# Designing a minibinder for a Mucorales C2 domain protein

The surface this binder covers is a stretch of β-strands and neighboring loops, where hydrophobic side chains lie among lysines and arginines. It belongs to our target, a C2 domain-containing protein from Mucorales fungi. Nothing here is measured: all structures and binding effects are computational predictions.

Target sequence: MQSSSLLGELVVVALKATTREQDPFCVFRVNEIMKRTKTDYGGGSYPIWDDQVNIPIRHGPYQMRVQVFNKDMSPNHLMGEAVIDLSKVMREKEHDGYFPLMCRGQPSGEIYLELTFYLAVREQWKRI

Starting binder, 93 residues: MKIAKIDGLEIYMVEEDSAVLKVKGKKYMAFVDIKDILNNDDSGASLEIFELDENDLIIENSEEVEREFPNKIKKKIIKEIKKYLKKELKKLQ

The two are predicted to dock like this:
């Protein structure tokens, strides 16, 4: 449901993570928007997703919550999470690197993400 | 936005590929495979459902998700989402 003006679009490429589970997937949340990667079946402790999600950014707070789950028949297990401040990528347009994952307050691995922010071109659209 | 109510199950679209489901005082997040839905794949695999906590964060699923959303219910949800998405696509023409 898109009730606010679009500021831009955050593109998240989830490349790999270090976890201890068999079939991982990621969920990314910014405010009311939630997106997920496909599950890397058989990825194990070093999943490689190379999967992209696109998140419209309409308002703050400008933070992205990342949750890494193992897709199991029952239950799916949270393997790690992070909160990423989006101010750097929104300012510099790119922010790539490893982000530490925490599970119940303890280090549980890291995830490599490539973040790119594209500013919306709403007021730049004009005829000559 | 709320697109349907089916026997106490409310469906709220959030993005083109996600919806919030409310039933019996609980909330769930459904991720939608748009390609499958628009290509008339009505299987339950087009819709993956997760339980949400009070802060709307995905939590570890329990057997309750499978019990609350058997394939019969998932197909009904998929039907409503497909109807909504097709209507929205016509607006873009």
């Amino acid at each position: 449901m898109q009730s606010s003006s679009l500021l831009g679009e955050l593109v998240v490429v989830a490349l790999k993570a270090t976890t201890r589970e068999q079939d991982p997937f990621c969920v990314f949340r910014v405010n009311e928007i939630m997106k997920r990667t496909k599950t890397d079946y058989g990825g194990g402790s070093y999943p490689i997703w190379d999967d992209q999600v696109n998140i419209p950014i309409r308002h703050g707070p400008y933070q992205m919550r990342v949750q890494v789950f193992n897709k199991d028949m029952s239950p799916n297990h949270l393997m790690g999470e992070a909160v990423i401040d989006l101010s750097k990528v929104m300012r510099e347009k790119e922010h790539d690197g490893y982000f530490p994952l925490m599970c119940r307050g303890q280090p549980s691995g890291e995830i490599y993400l490539e973040l790119t922010f594209y500013l919306a071109v709403r007021e730049q659209w004009k005829r000559i | 936005m709320k697109i349907a109510k089916i026997d106490g199950l409310e469906i709220y679209m959030v993005e083109e590929d996600s919806a919030v489901l409310k039933v019996k005082g609980k909330k769930y997040m459904a991720f939608v495979d748009i390609k499958d839905i628009l290509n008339n794949d009505d299987s339950g695999a087009s819709l993956e459902i997760f339980e949400l906590d009070e802060n709307d964060l995905i939590i570890e699923n329990s057997e309750e998700v499978e019990r609350e959303f058997p394939n019969k219910i998932k197909k009904k949800i998929i039907k409503e989402i497909k109807k909504y998405l097709k209507k929205e696509l016509k607006k873009l023409q």

Each variant is made from the best design so far and compared with it.

## The binder's strands and their neighbors

We begin with M13L/E15D, both in the binder's second strand. M13 has no lasting contact with the target, while E15 rests against target I33 and P56. Could this pair boost affinity? No, it is predicted to reduce binding, and the variant has no reliable docked position. Aspartate keeps the charge but may be too short to lie along those residues, although M13L could also be responsible.

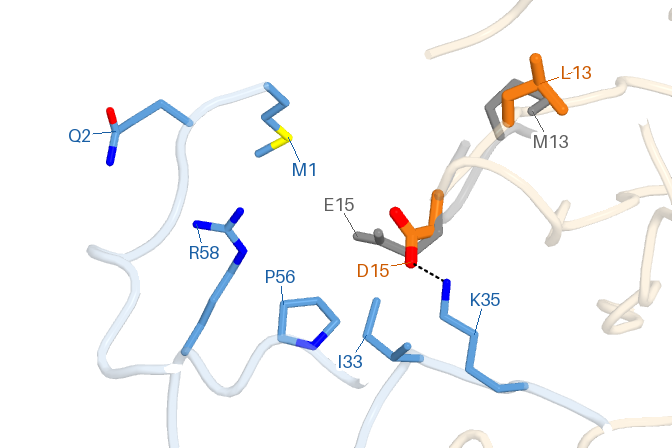
E15D and M13L near target I33, K35 and P56, with old side chains in gray, new ones in orange and target residues in blue. Dashes in these pictures mark polar contacts in a single prediction; a bond that most other predictions lack is treated as absent in the text.

Binder N55, in a loop, only grazes target R29. Does N55H make a weaker binder? No, predicted binding is essentially unchanged. The histidine finds no steady partner, so the original touch probably matters little.

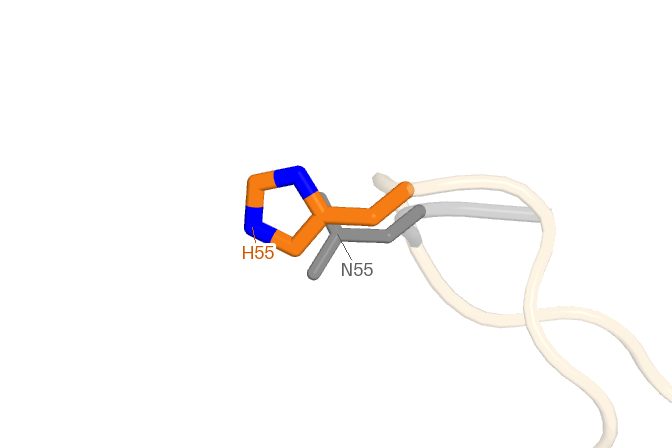
N55H, with no target residue close enough to draw.

In K2Y/E48F, binder K2 has no regular target contact, whereas E48, in the fifth strand, forms salt bridges with target R36 and K71. Has binding improved over the best design so far? No, predicted binding has declined, and the complex becomes uncertain. Phenylalanine cannot pair with positive charges, a likely cause, though K2Y changes alongside it.

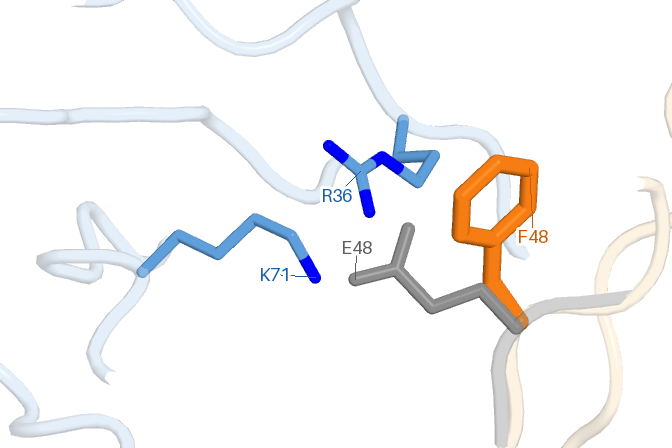
E48F beside target R36 and K71, with the variant laid onto the earlier design's pose.

L9, in the binder's second strand, makes no sustained contact. Is L9I an improvement? No, it is computed to be on par. Isoleucine does not engage the target either, and the strand seems to accept either hydrophobic shape.

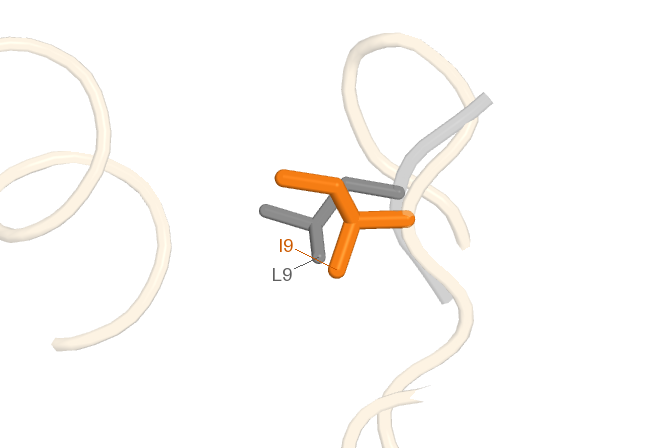
L9I, with no target residue within drawing range.

M13F/E48F replaces the binder's noncontacting M13 and again the glutamate that pairs with target R36 and K71. Would it outcompete the best design so far? No, it is expected to lose, and no dependable pose emerges. Two setbacks sharing E48F cast suspicion on the lost salt bridges, but neither isolates that replacement.

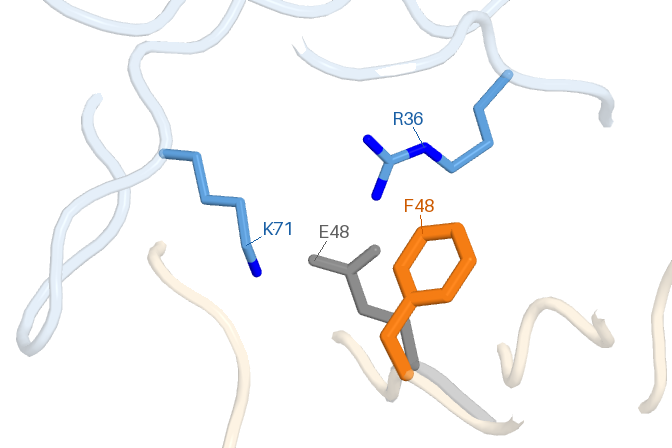
E48F and target R36 and K71, with this variant superimposed on the earlier design's pose.

## The binder's long loop and the flanking contacts

Consider D56G/S62D. Binder D56, in a loop, hydrogen-bonds through its backbone to target R29, and S62, in the second helix, brushes target S74. Could these replacements strengthen binding? Yes, the prediction is stronger binding, and both are carried forward.

G56 keeps the bond to R29, which needs no side chain. D62 now lies against target P75 and hydrogen-bonds to the backbone of N76. Aspartate accepts hydrogen bonds well and plausibly secures this target loop, but we cannot divide the credit between the two replacements.

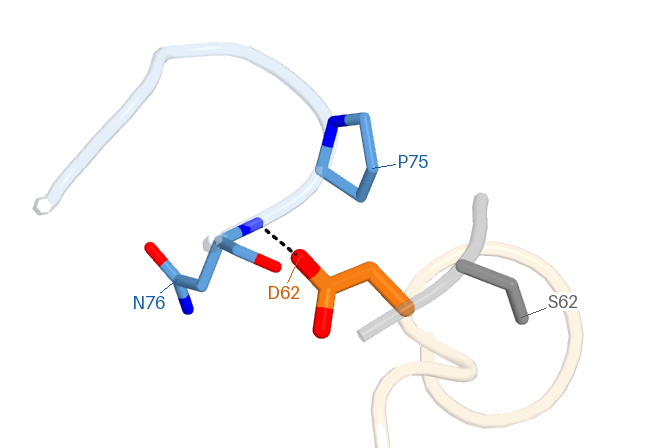
S62D alongside target P75 and N76.

F31I/E60S alters the binder's fourth strand and that same long loop. F31 lies across target M34, K35 and R36. E60 presses against target H77 and L78 and hydrogen-bonds to the L78 backbone. Does this variant bind more weakly? Yes, much more weakly in the prediction, with no trustworthy placement. Isoleucine lacks the ring's broad face and serine lacks glutamate's reach, so either loss could be decisive.

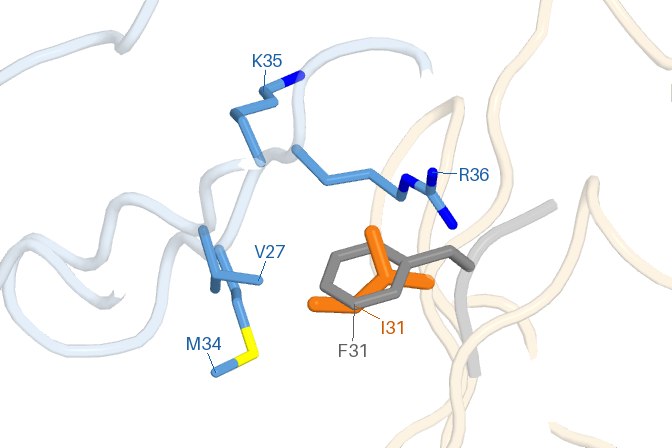
F31I facing target V27, M34, K35 and R36.

Now take K2L/S18H. Binder K2 has no steady partner, and S18, in the third strand, just skims target M34. Is binding better than in the best design so far? Yes, modelled binding has improved, and we keep both replacements.

L2 remains out of steady contact, while H18 settles against target I33 and M34 and hydrogen-bonds to the M34 backbone. A ring with polar nitrogens suits a spot offering both hydrophobic surface and exposed backbone, so S18H is the likelier contributor, though it is not tested alone. There is a cost: binder V14 loses its packing with I33, and E15 its packing with K35 and P56.

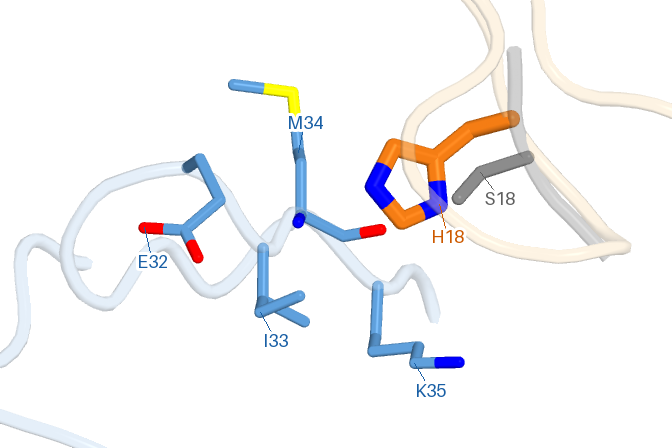
S18H next to target E32, I33, M34 and K35.

Binder D42 sits in a loop with no persistent target contact. Is D42V a step forward? No, the two are predicted to be level. Valine also finds no partner, suggesting that this charge matters little to the interface.

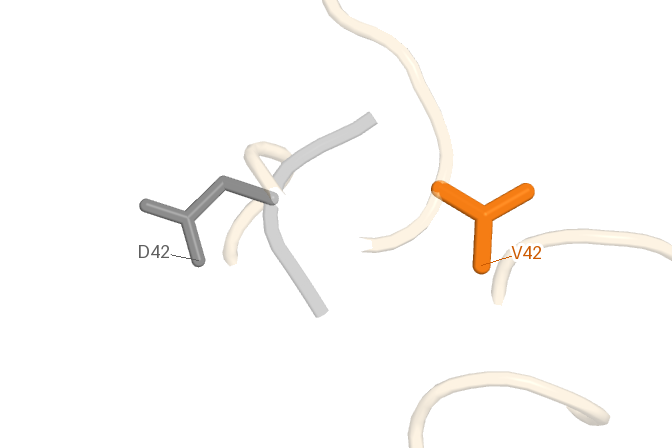
D42V, with the old binder laid onto the new pose and no target residue near enough to draw.

## Around the target's lysines and arginines

E15R/E60D changes two binder glutamates. E15 now touches target I33 and forms a salt bridge with K35, while E60 holds target H77 and L78, including the L78 backbone. Would this variant win against the best design so far? No, it is expected to lose badly, and its position on the target is unresolved. Arginine probably repels K35, and aspartate may fall short of L78. The pair cannot tell us which matters more.

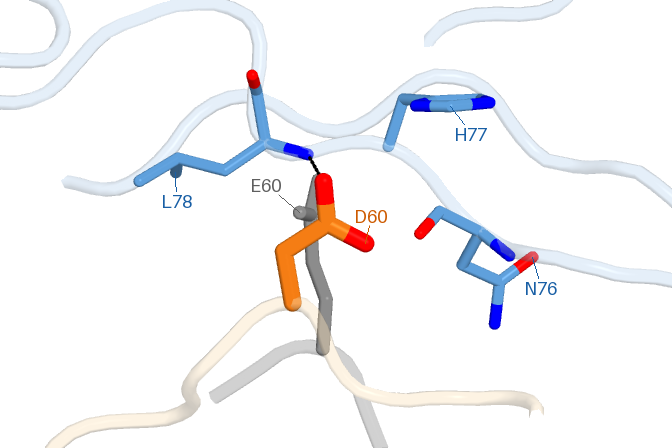
E60D near target N76, H77 and L78.

L52, in the binder's fifth strand, makes only glancing contact with target M34. Could L52G raise affinity? No, predicted binding drops sharply, and no convincing pose remains. So faint a contact does not explain this. Glycine removes bulk and favors strands poorly, so it may unsettle the sheet carrying binder E48 and F50.

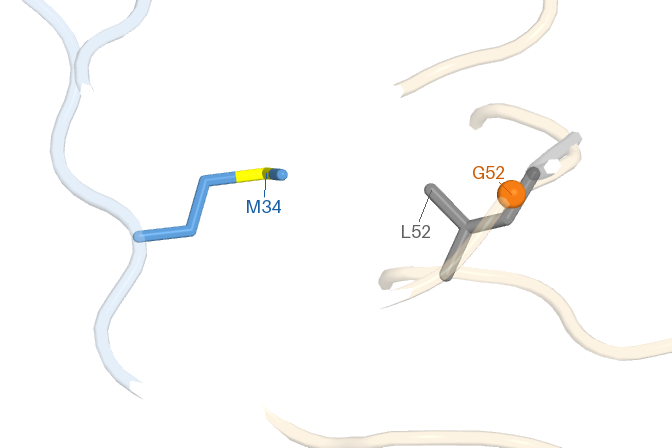
L52G and target M34, with the variant laid onto the earlier design's pose.

With E15G/E48K we return to binder E15, against target I33 and K35, and E48, paired with target R36 and K71. Is this a weaker binder? Yes, far weaker by computation, with no well-defined complex. Glycine gives up both packing and charge, while lysine brings a positive charge to positive neighbors. Both plausibly hurt.

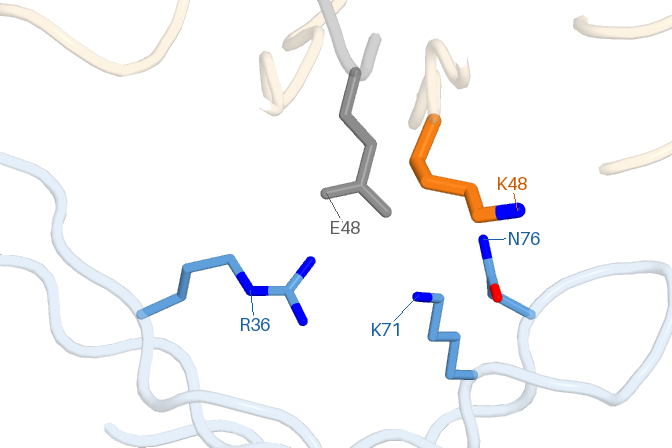
E48K among target R36, K71 and N76.

E48Q changes only the binder glutamate that bridges to target R36 and K71. Has binding improved? No, it is predicted to decline steeply, and the docking is again unreliable. Glutamine has nearly the same size and can still hydrogen-bond, but is neutral. This single replacement points to the negative charge itself, which fits the setbacks involving phenylalanine and lysine here.

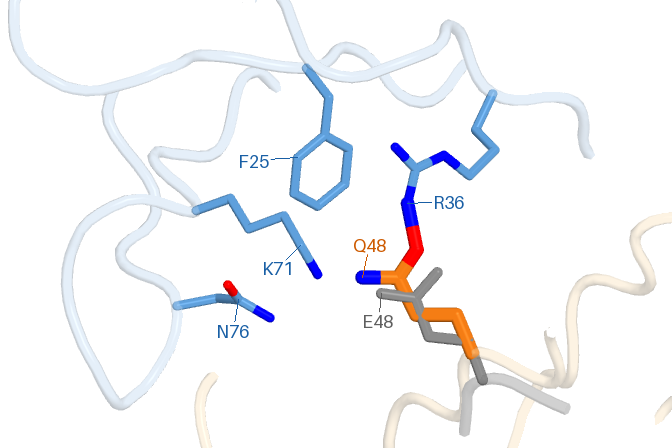
E48Q surrounded by target F25, R36, K71 and N76.

Binder V20, in the third strand, has no stable contact with the target. Is V20E an improvement on the best design so far? Yes, a large predicted improvement, and it is carried forward.

E20 forms a salt bridge with target R29, which the backbone of binder G56 also engages. The longer, acidic side chain apparently reaches a charge that valine cannot use. Binder V14 also regains target I33, E15 regains P56, and H18 adds packing with K35, suggesting that this whole edge seats more closely.

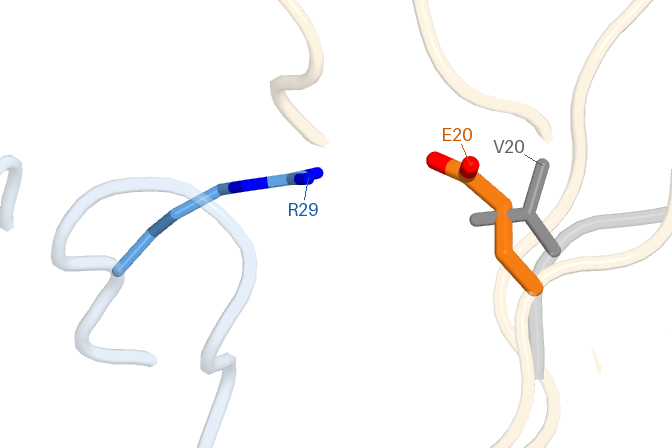
V20E opposite target R29.

## Packing along the target's strands

Binder E15 now lies against target I33 and P56 while pairing with K35. Would E15V outcompete the best design so far? No, it is expected to lose by a wide margin.

Valine only brushes I33 and K35, and binder V14 and H18 lose their packing with I33 and K35, respectively. Despite the hydrophobic neighbors, this position seems to need both length and negative charge. The aspartate, arginine and glycine tried earlier each lack at least one.

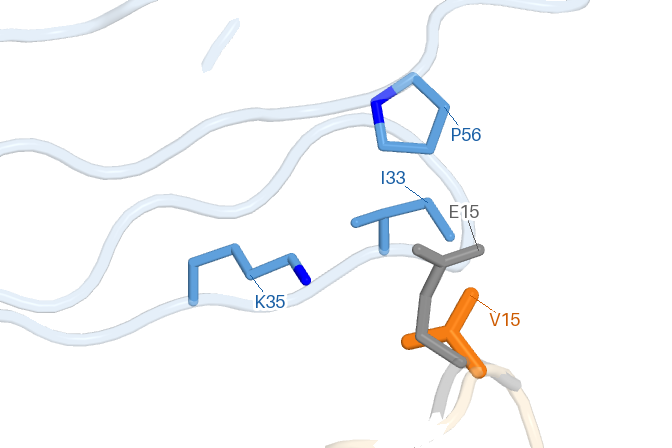
E15V beside target I33, K35 and P56.

F50, in the binder's fifth strand, sits against target F25. Could F50L tighten binding? No, it is computed to weaken binding greatly. Leucine scarcely reaches F25, and new packing between binder L52 and target M34 does not compensate. The aromatic ring probably supplies a broad contact that the smaller side chain cannot match.

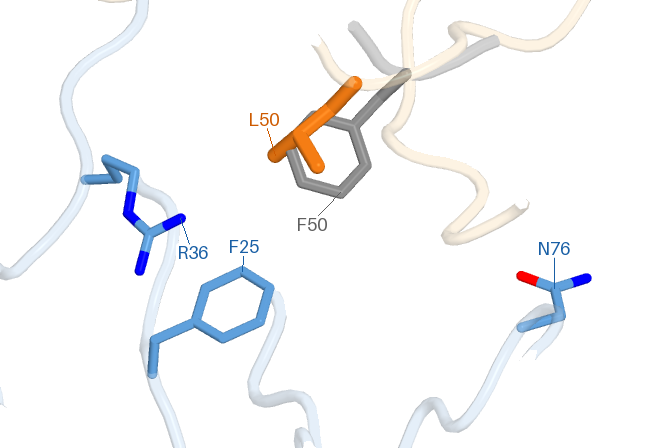
F50L near target F25, R36 and N76.

## What this target wants from a binder

The best design overall carries K2L/S18H/V20E/D56G/S62D. It is predicted to bind far better than the start, with a confidently modelled interface.

Final binder: MLIAKIDGLEIYMVEEDHAELKVKGKKYMAFVDIKDILNNDDSGASLEIFELDENGLIIENDEEVEREFPNKIKKKIIKEIKKYLKKELKKLQ

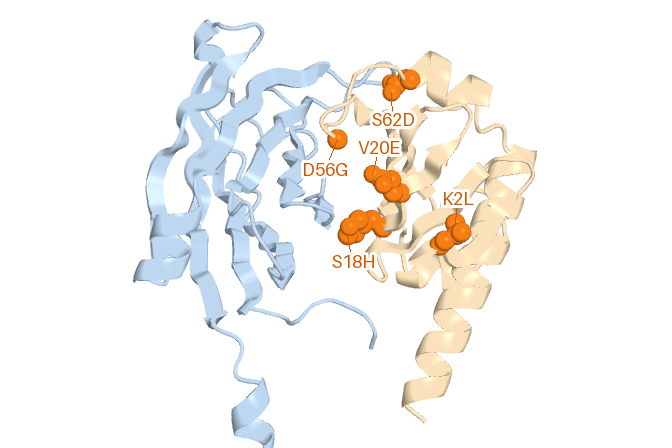
The whole final complex, with the target in pale blue, the binder in pale orange and side chains that differ from the start as orange spheres.

The predictions favor acidic side chains facing the target's positive ones: binder E48 at R36 and K71, E20 at R29, and E15 at K35, which D17 also engages. They favor an aromatic F50 against target F25. With evidence only from paired replacements, they also support F31 and H18 around target M34, and E60 and D62 bonding to the backbone of target L78 and N76. Binder M29, L57 and I58 add hydrophobic packing but are never varied.

The predictions argue against removing the charge at binder position 48, shortening the side chains at 15 or 50, and putting glycine at 52, even though that position hardly meets the target. The replacements tried at 9, 42 and 55 make little difference. The clearest predicted gain comes from giving an unused binder position a glutamate within reach of a target arginine.